A minibinder against a SipL SPOCS domain-containing protein

The starting design is a 69-residue, three-helix minibinder that lays its second and third helices across the strands of its target, a SipL SPOCS domain-containing protein from Bacillota. The structures and outcomes described here all come from computation rather than measurement.

Target sequence: MKACRCIGQNVVEIIGLCDFDQFAIGLNKCDLGQWTQISIPEVLQLPCSKPDIATIDTILIDVQIKLAKVIRTPAGECGYPIVNSEGLRLTGKKLAIEGVLQQKIVYTAALCDQPVHFVHFEIPFSAFIVLACDTCMDQKFFIETCVEDVFAIDFNCREIFKNVTLFIQAIPIESCRRNIY

Starting binder: GSELDRQLEEYFEQMLQIAREYNLGPSAEAQIERRREAARKAKTTERKRKRAEIARENLEQMRELAAQQ

The two are predicted to dock like this:
Amino acid sequence: MKACRCIGQNVVEIIGLCDFDQFAIGLNKCDLGQWTQISIPEVLQLPCSKPDIATIDTILIDVQIKLAKVIRTPAGECGYPIVNSEGLRLTGKKLAIEGVLQQKIVYTAALCDQPVHFVHFEIPFSAFIVLACDTCMDQKFFIETCVEDVFAIDFNCREIFKNVTLFIQAIPIESCRRNIY
Amino acid sequence: GSELDRQLEEYFEQMLQIAREYNLGPSAEAQIERRREAARKAKTTERKRKRAEIARENLEQMRELAAQQ
Repeated sequence: MKACRCIGQNVVEIIGLCDFDQFAIGLNKCDLGQWTQISIPEVLQLPCSKPDIATIDTILIDVQIKLAKVIRTPAGECGYPIVNSEGLRLTGKKLAIEGVLQQKIVYTAALCDQPVHFVHFEIPFSAFIVLACDTCMDQKFFIETCVEDVFAIDFNCREIFKNVTLFIQAIPIESCRRNIY
Repeated sequence: GSELDRQLEEYFEQMLQIAREYNLGPSAEAQIERRREAARKAKTTERKRKRAEIARENLEQMRELAAQQ
């Protein structure tokens, strides 16, 4: 494979981003009380069959939620939750969320004719949203996501460090079974 | 508080130092600067704390990659 120098460019168009301020206003006019923000860092390695990167042109991100389920976790007393060293409340209930990032990276190869190549990466992720201690175990949620940011650098010609910042909001749909007690 | 602001600035300055030392280019520096500005504009302490966690994670990853060069 012949290598040629390519002129670097201001590089990354990100497809799949949302404007968080508009997301919070336009999609849900309620308080953002049932949400989390996570990062999904990854060092991506090009497959051996793909040529070296001159520039990263486009990163496309699509978020797929696979599961959202209420789980029991260790807790303080309801009304007096223990807060861990990172400020997270330990109420005894969390929404466990599992999903997948579908990622396509379009890049210009470090070859004399500067051909465009792309690679696809799929990475699973999990997240937890702290819920009130009295949340029913069968409470259902609609999951809203917002890819707020994608930080991406090609540290060398074959490795891309990428960190996706994902805001996740859980909106309860239909209350759990009414408490008859 | 001001300690969280100090940590954020320290993380971004160190990321910029790595980007310059390893000649990662103006796109990498621009990405770091954009995120510094977003962190300065964060509206709540909780949001700012999350941005600090992410910045620390990015810095640690950049250091690890730099060490492999």

At the centre, binder Gln31, Ile32, Arg35, Asn58 and Met62 gather around target Phe151. At one end, binder Ile18, Tyr22, Leu24 and Leu65 help cover target Phe155. At the other, binder Glu46 leans on target Trp35, and binder Arg47 pairs with target Glu148. Each mutant is made from and compared with the reference, meaning the best design so far.

The first mutation, p.Arg51Lys, replaces a helix 3 arginine that has no lasting contact with the target. Under this change, predicted affinity goes up, and the mutant becomes the reference. Lys51 forms a salt bridge with target Glu148, and binder Arg47 gains a hydrogen bond to target Gln37. The charge is unchanged, so the shorter lysine probably just places it better.

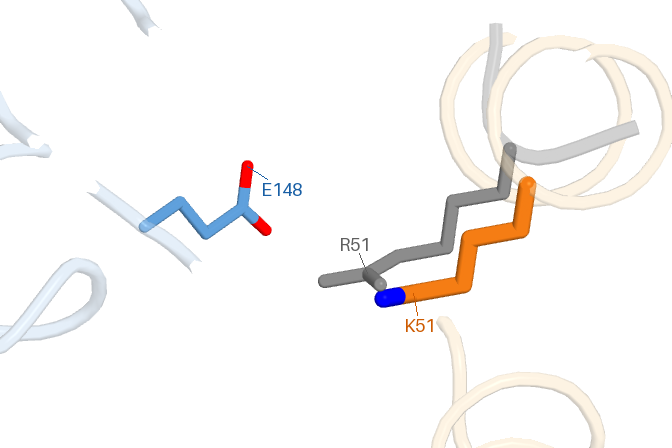
Binder p.Arg51Lys with target Glu148, showing the old side chain in gray, the new one in orange and the target in blue. The close-ups each come from a single predicted structure, whose polar contacts are dashed; the discussion ignores those that don't recur across predictions.

In helix 2, p.Ala28Leu enlarges an alanine that only grazes target Ile153. If it is applied, binding is predicted to fall sharply, so the reference stands. The mutant cannot be placed reliably on the target. There may be too little room for leucine, though there are no dependable contacts to confirm that.

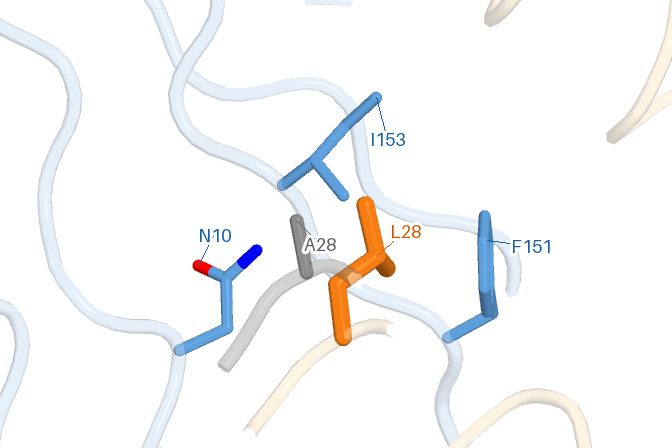
Binder p.Ala28Leu with target Asn10, Phe151 and Ile153.

The mutation p.Arg47Tyr changes the helix 3 arginine that rests on target Phe20, hydrogen bonds to Gln37 and pairs with Glu148. Should it be adopted, the target is expected to be held far more weakly, and Arg47 stays. Tyrosine still meets target Phe20 and hydrogen bonds to Glu148, but the salt bridge and the Gln37 bond disappear, as does the bond from binder Lys50 to the Gln37 backbone. A neutral ring seems a poor substitute for a charged group with several hydrogen bond donors.

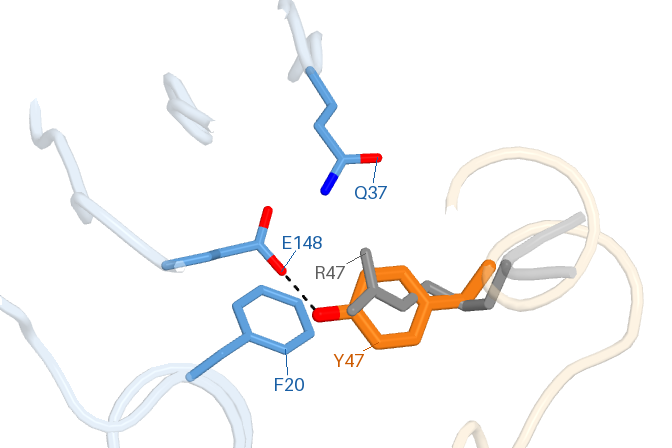
Binder p.Arg47Tyr with target Phe20, Gln37 and Glu148.

Further along helix 3, p.Glu57Met removes a glutamate that hydrogen bonds to target Ser39 and Asn163 and lies against Pro41. It appears highly detrimental to modelled binding and is dropped. No trustworthy bound arrangement emerges. Methionine is a poor hydrogen bond acceptor, so it would probably leave those polar partners unsatisfied.

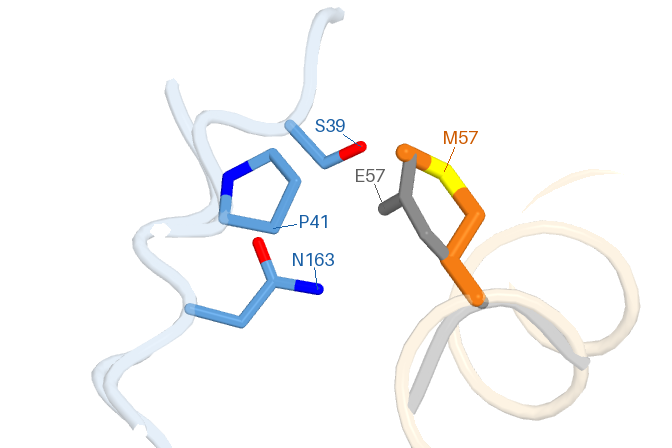
Binder p.Glu57Met, superimposed on the reference pose, with target Ser39, Pro41 and Asn163.

With p.Ile32Val, a helix 2 side chain lying against target Phe151 loses one carbon. Predicted affinity goes down, and isoleucine is retained. Valine still touches the ring, and binder Gln31 picks up packing against target Ala152. The contacts show no obvious loss, although the smaller side chain may cover the phenylalanine less completely.

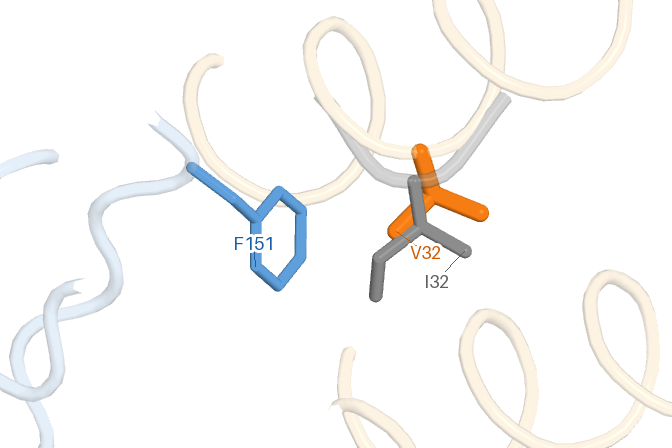
Binder p.Ile32Val with target Phe151.

The mutation p.Glu53Arg reverses a charge on helix 3, where the glutamate has no regular partner on the target. If it is applied, binding is expected to go down, so it is set aside. Arginine finds no partner either, and binder Lys50 loses its hydrogen bond to the backbone of target Gln37. Any effect is presumably indirect.

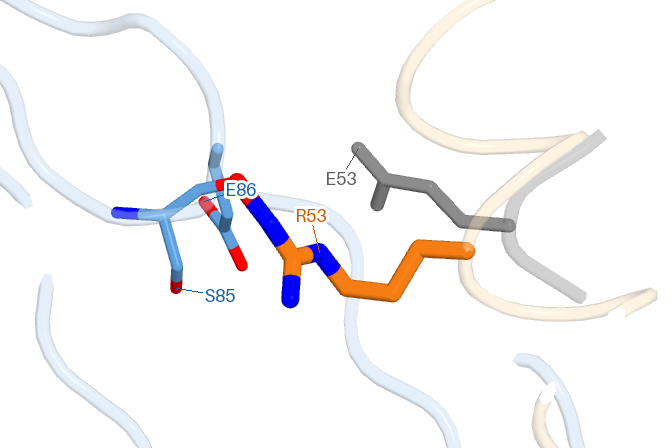
Binder p.Glu53Arg with target Ser85 and Glu86.

In the middle of helix 3, p.Asn58Leu replaces an asparagine that sits against target Phe151 and Phe161 and hydrogen bonds to Asn163. With leucine there, the target is predicted to be held more tightly, and this becomes the reference, with Lys51 carried along. Leu58 packs against the same residues, and the binder shifts. Its Ser27 now bonds to the backbone of target Val11, and its Arg34 pairs with target Asp149. Binder Arg35 leaves target Phe151 and the Val150 backbone for the Asn163 backbone, while binder Lys50 releases the target Gln37 backbone. A hydrocarbon probably suits these aromatic rings better than an amide, which is costly to bury, though the rearranged polar contacts may also contribute.

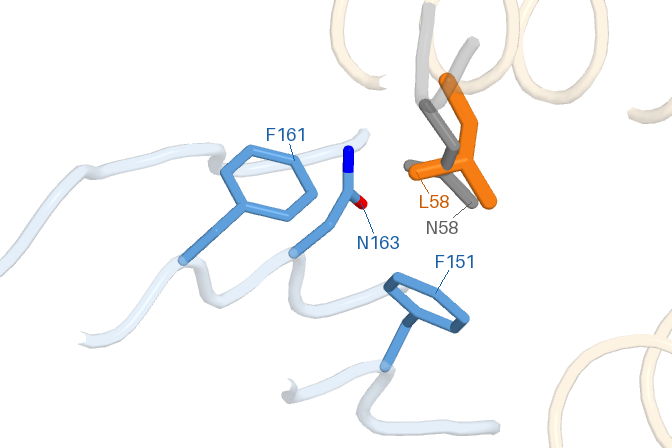
Binder p.Asn58Leu with target Phe151, Phe161 and Asn163.

On helix 2, p.Lys41Leu takes away a lysine that just brushes target Asp21. It appears strongly detrimental to computed binding and is not kept. Leucine makes no persistent contact, binder Ser27 comes off target Asn10, and binder Gln61 loses its hydrogen bond to target Asn163. Attraction between lysine and aspartate may matter more than their light contact suggests.

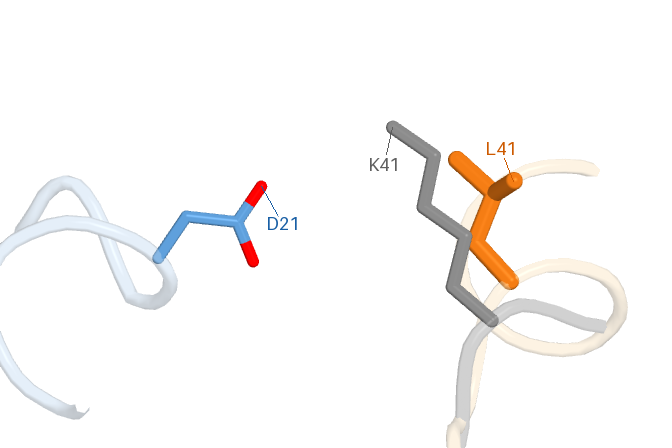
Binder p.Lys41Leu with target Asp21.

The mutation p.Arg49Asn shortens a helix 3 residue in marginal contact with target Glu86. Under it, predicted affinity drops, leaving the reference unchanged. Asparagine does not engage the target, although binder Arg35 gains a hydrogen bond to target Asn163. The loss of a loose attraction to the glutamate is a plausible cause.

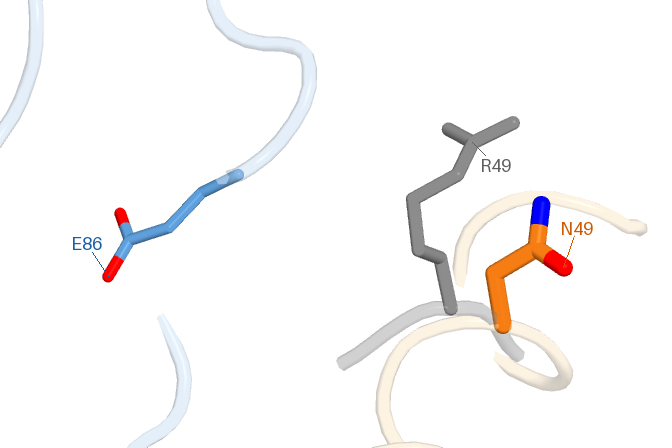
Binder p.Arg49Asn with target Glu86.

Now p.Ala28Leu is made in the Leu58 background, where the alanine lightly touches target Phe151 and Ile153. If it is applied here, modelled binding falls steeply, and alanine stays. Once again there is no reliable placement. The same result in both backgrounds strengthens the suspicion that this spot is cramped.

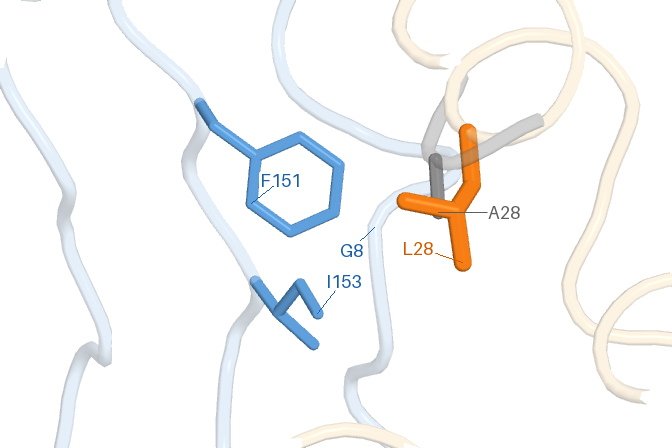
Binder p.Ala28Leu with target Gly8, Phe151 and Ile153.

With p.Gln61Gly, helix 3 gives up a side chain that lies on target Pro41 and Phe161 and hydrogen bonds to Asn163. Should it be adopted, the predicted hold on the target is much weaker, so Gln61 remains. Glycine scarcely reaches target Phe161. Binder Met62 gains contact with that ring and binder Arg35 with target Phe151, while binder Arg47 leaves target Trp35. The missing side chain probably accounts for much of the loss, and glycine may also loosen the helix.

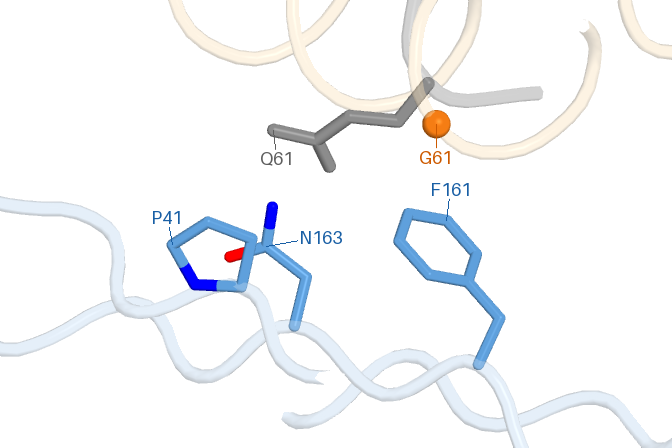
Binder p.Gln61Gly with target Pro41, Phe161 and Asn163.

In the loop between the first two helices, p.Leu24Thr alters a leucine nestled against target Ile153 and Phe155. The change appears very damaging to predicted binding and is discarded. How this mutant sits is uncertain, but a short, polar threonine would likely cover that hydrophobic patch poorly.

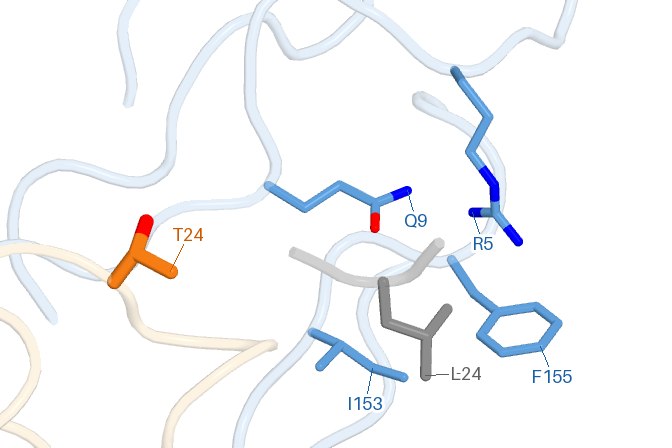
Binder p.Leu24Thr, superimposed on the reference pose, with target Arg5, Gln9, Ile153 and Phe155.

The mutation p.Arg35Gln neutralizes a helix 2 arginine that packs and pairs with target Asp149 and hydrogen bonds to Thr165 and the Asn163 backbone. Computed affinity goes far down, and the arginine is kept. Glutamine still touches and hydrogen bonds to target Asp149, but the salt bridge and the other bonds go, along with the bond from binder Gln61 to target Asn163. Tying these strands to the binder seems to take arginine's reach and charge.

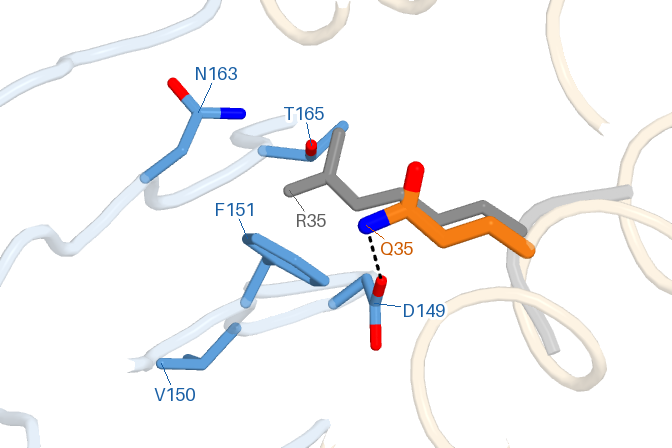
Binder p.Arg35Gln with target Asp149, Val150, Phe151, Asn163 and Thr165.

On helix 3, p.Lys50Glu reverses the charge of a lysine lying against target Trp35. If it is applied, binding is predicted to weaken greatly, so the reference holds. Glutamate only skims target Trp35 and Gln37, and the binder moves, its Arg47 also losing Trp35. Binder Arg35 trades target Thr165 and the Asn163 backbone for Phe151 and the Val150 backbone, and binder Met62 meets target Ile153. Lysine's long aliphatic stem and positive tip probably suit an indole ring much better than a carboxylate does.

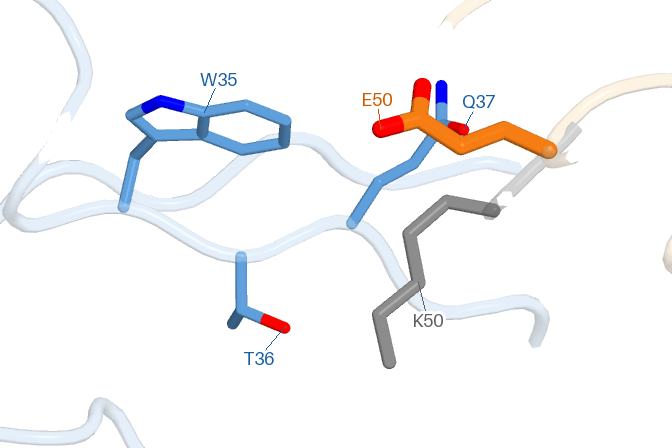
Binder p.Lys50Glu with target Trp35, Thr36 and Gln37.

The mutation p.Glu53His revisits a helix 3 glutamate that, in this reference, lies near the similarly charged target Glu86. Should it be adopted, the target is expected to be held more tightly, and the mutant becomes the reference. Histidine has no stable contact of its own, while binder Arg35 gains a hydrogen bond to target Asn163. Relief of repulsion may help, but arginine also removed the acid and fared worse in the earlier background. Size or the changed pose could matter; the contacts do not settle it.

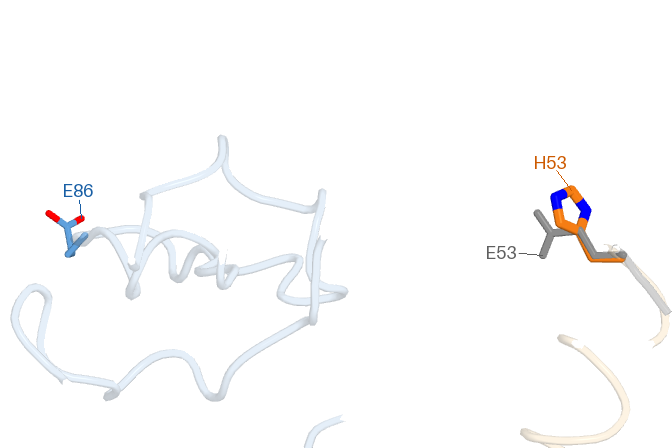
Binder p.Glu53His with target Glu86.

Toward the C-terminus of helix 3, p.Leu65Arg replaces a leucine resting on target Phe155 and Phe161. It appears severely detrimental to modelled binding, and leucine stays. Arginine keeps both rings, reaches target Val43 and even forms a salt bridge with Glu159, yet binder Arg47 loses target Leu32 and binder Lys50 loses target Gln37. Holding a charge in this greasy patch probably costs more than the new pairing returns.

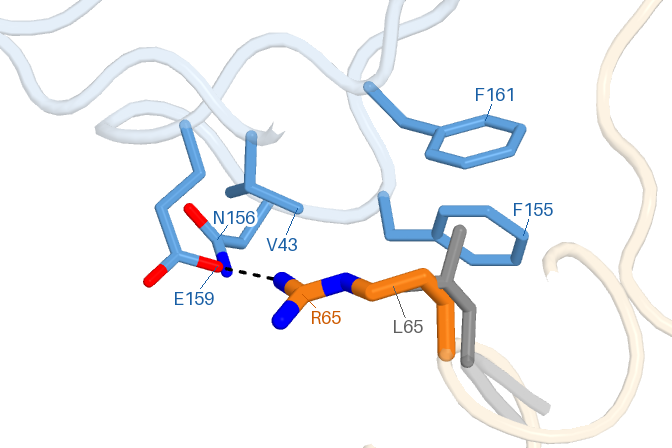
Binder p.Leu65Arg with target Val43, Phe155, Asn156, Glu159 and Phe161.

With p.Leu58Glu, an acid replaces the helix 3 leucine seated against target Phe151, Phe161 and Asn163. Predicted affinity goes down sharply, and Leu58 is retained. Glutamate keeps those neighbours and hydrogen bonds to Asn163, and binder Arg35, Met62 and Leu65 gain some packing. However, binder Arg34 loses target Asp149 and the Val150 backbone, and binder Arg35 loses a bond to target Asn163. Asparagine and glutamate both hydrogen bond here and both trail leucine, which suggests that a nonpolar surface matters more.

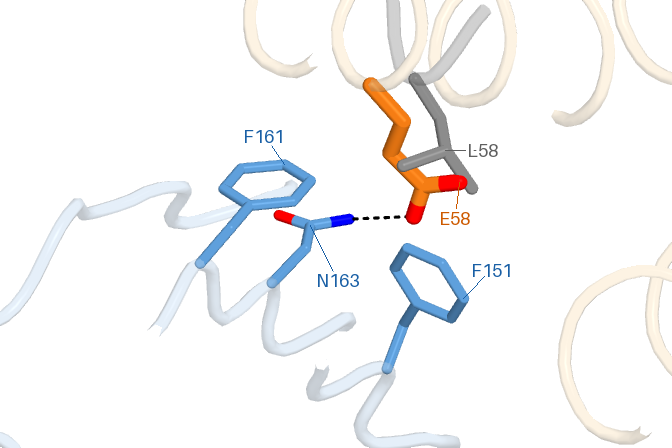
Binder p.Leu58Glu with target Phe151, Phe161 and Asn163.

The best design overall carries p.Arg51Lys, p.Glu53His and p.Asn58Leu. It is predicted to bind far better than the start, and its interface is modelled with confidence.

Final binder: GSELDRQLEEYFEQMLQIAREYNLGPSAEAQIERRREAARKAKTTERKRKKAHIARELLEQMRELAAQQ

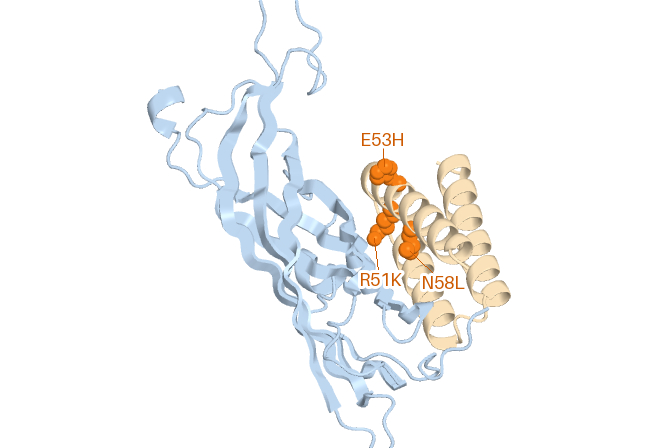
The whole final complex, with the target pale blue, the binder pale orange and the side chains that differ from the start as orange spheres.

For this target, the predictions favor hydrophobic cover over Phe151, Phe155 and Phe161, supplied by binder leucines at 24, 58 and 65, Ile32 and Met62, with a small residue at 28. They also favor positive side chains facing the target's acids: binder Arg34 and Arg35 at Asp149, Arg47 and Lys51 at Glu148, and Lys41 at Asp21. Binder Lys50 suits target Trp35, while binder Glu57 and Gln61 provide hydrogen bonds to target Ser39 and Asn163. Near target Glu86, the preferred binder residues are Arg49 and His53, for less certain reasons.

The predictions argue against polar or charged residues in place of those leucines, extra bulk at binder position 28, trimming at 32 or 61, methionine at 57, and neutralizing or reversing the positive charges at the interface. A new hydrogen bond or salt bridge does not appear to repay putting a charge among the target's phenylalanines.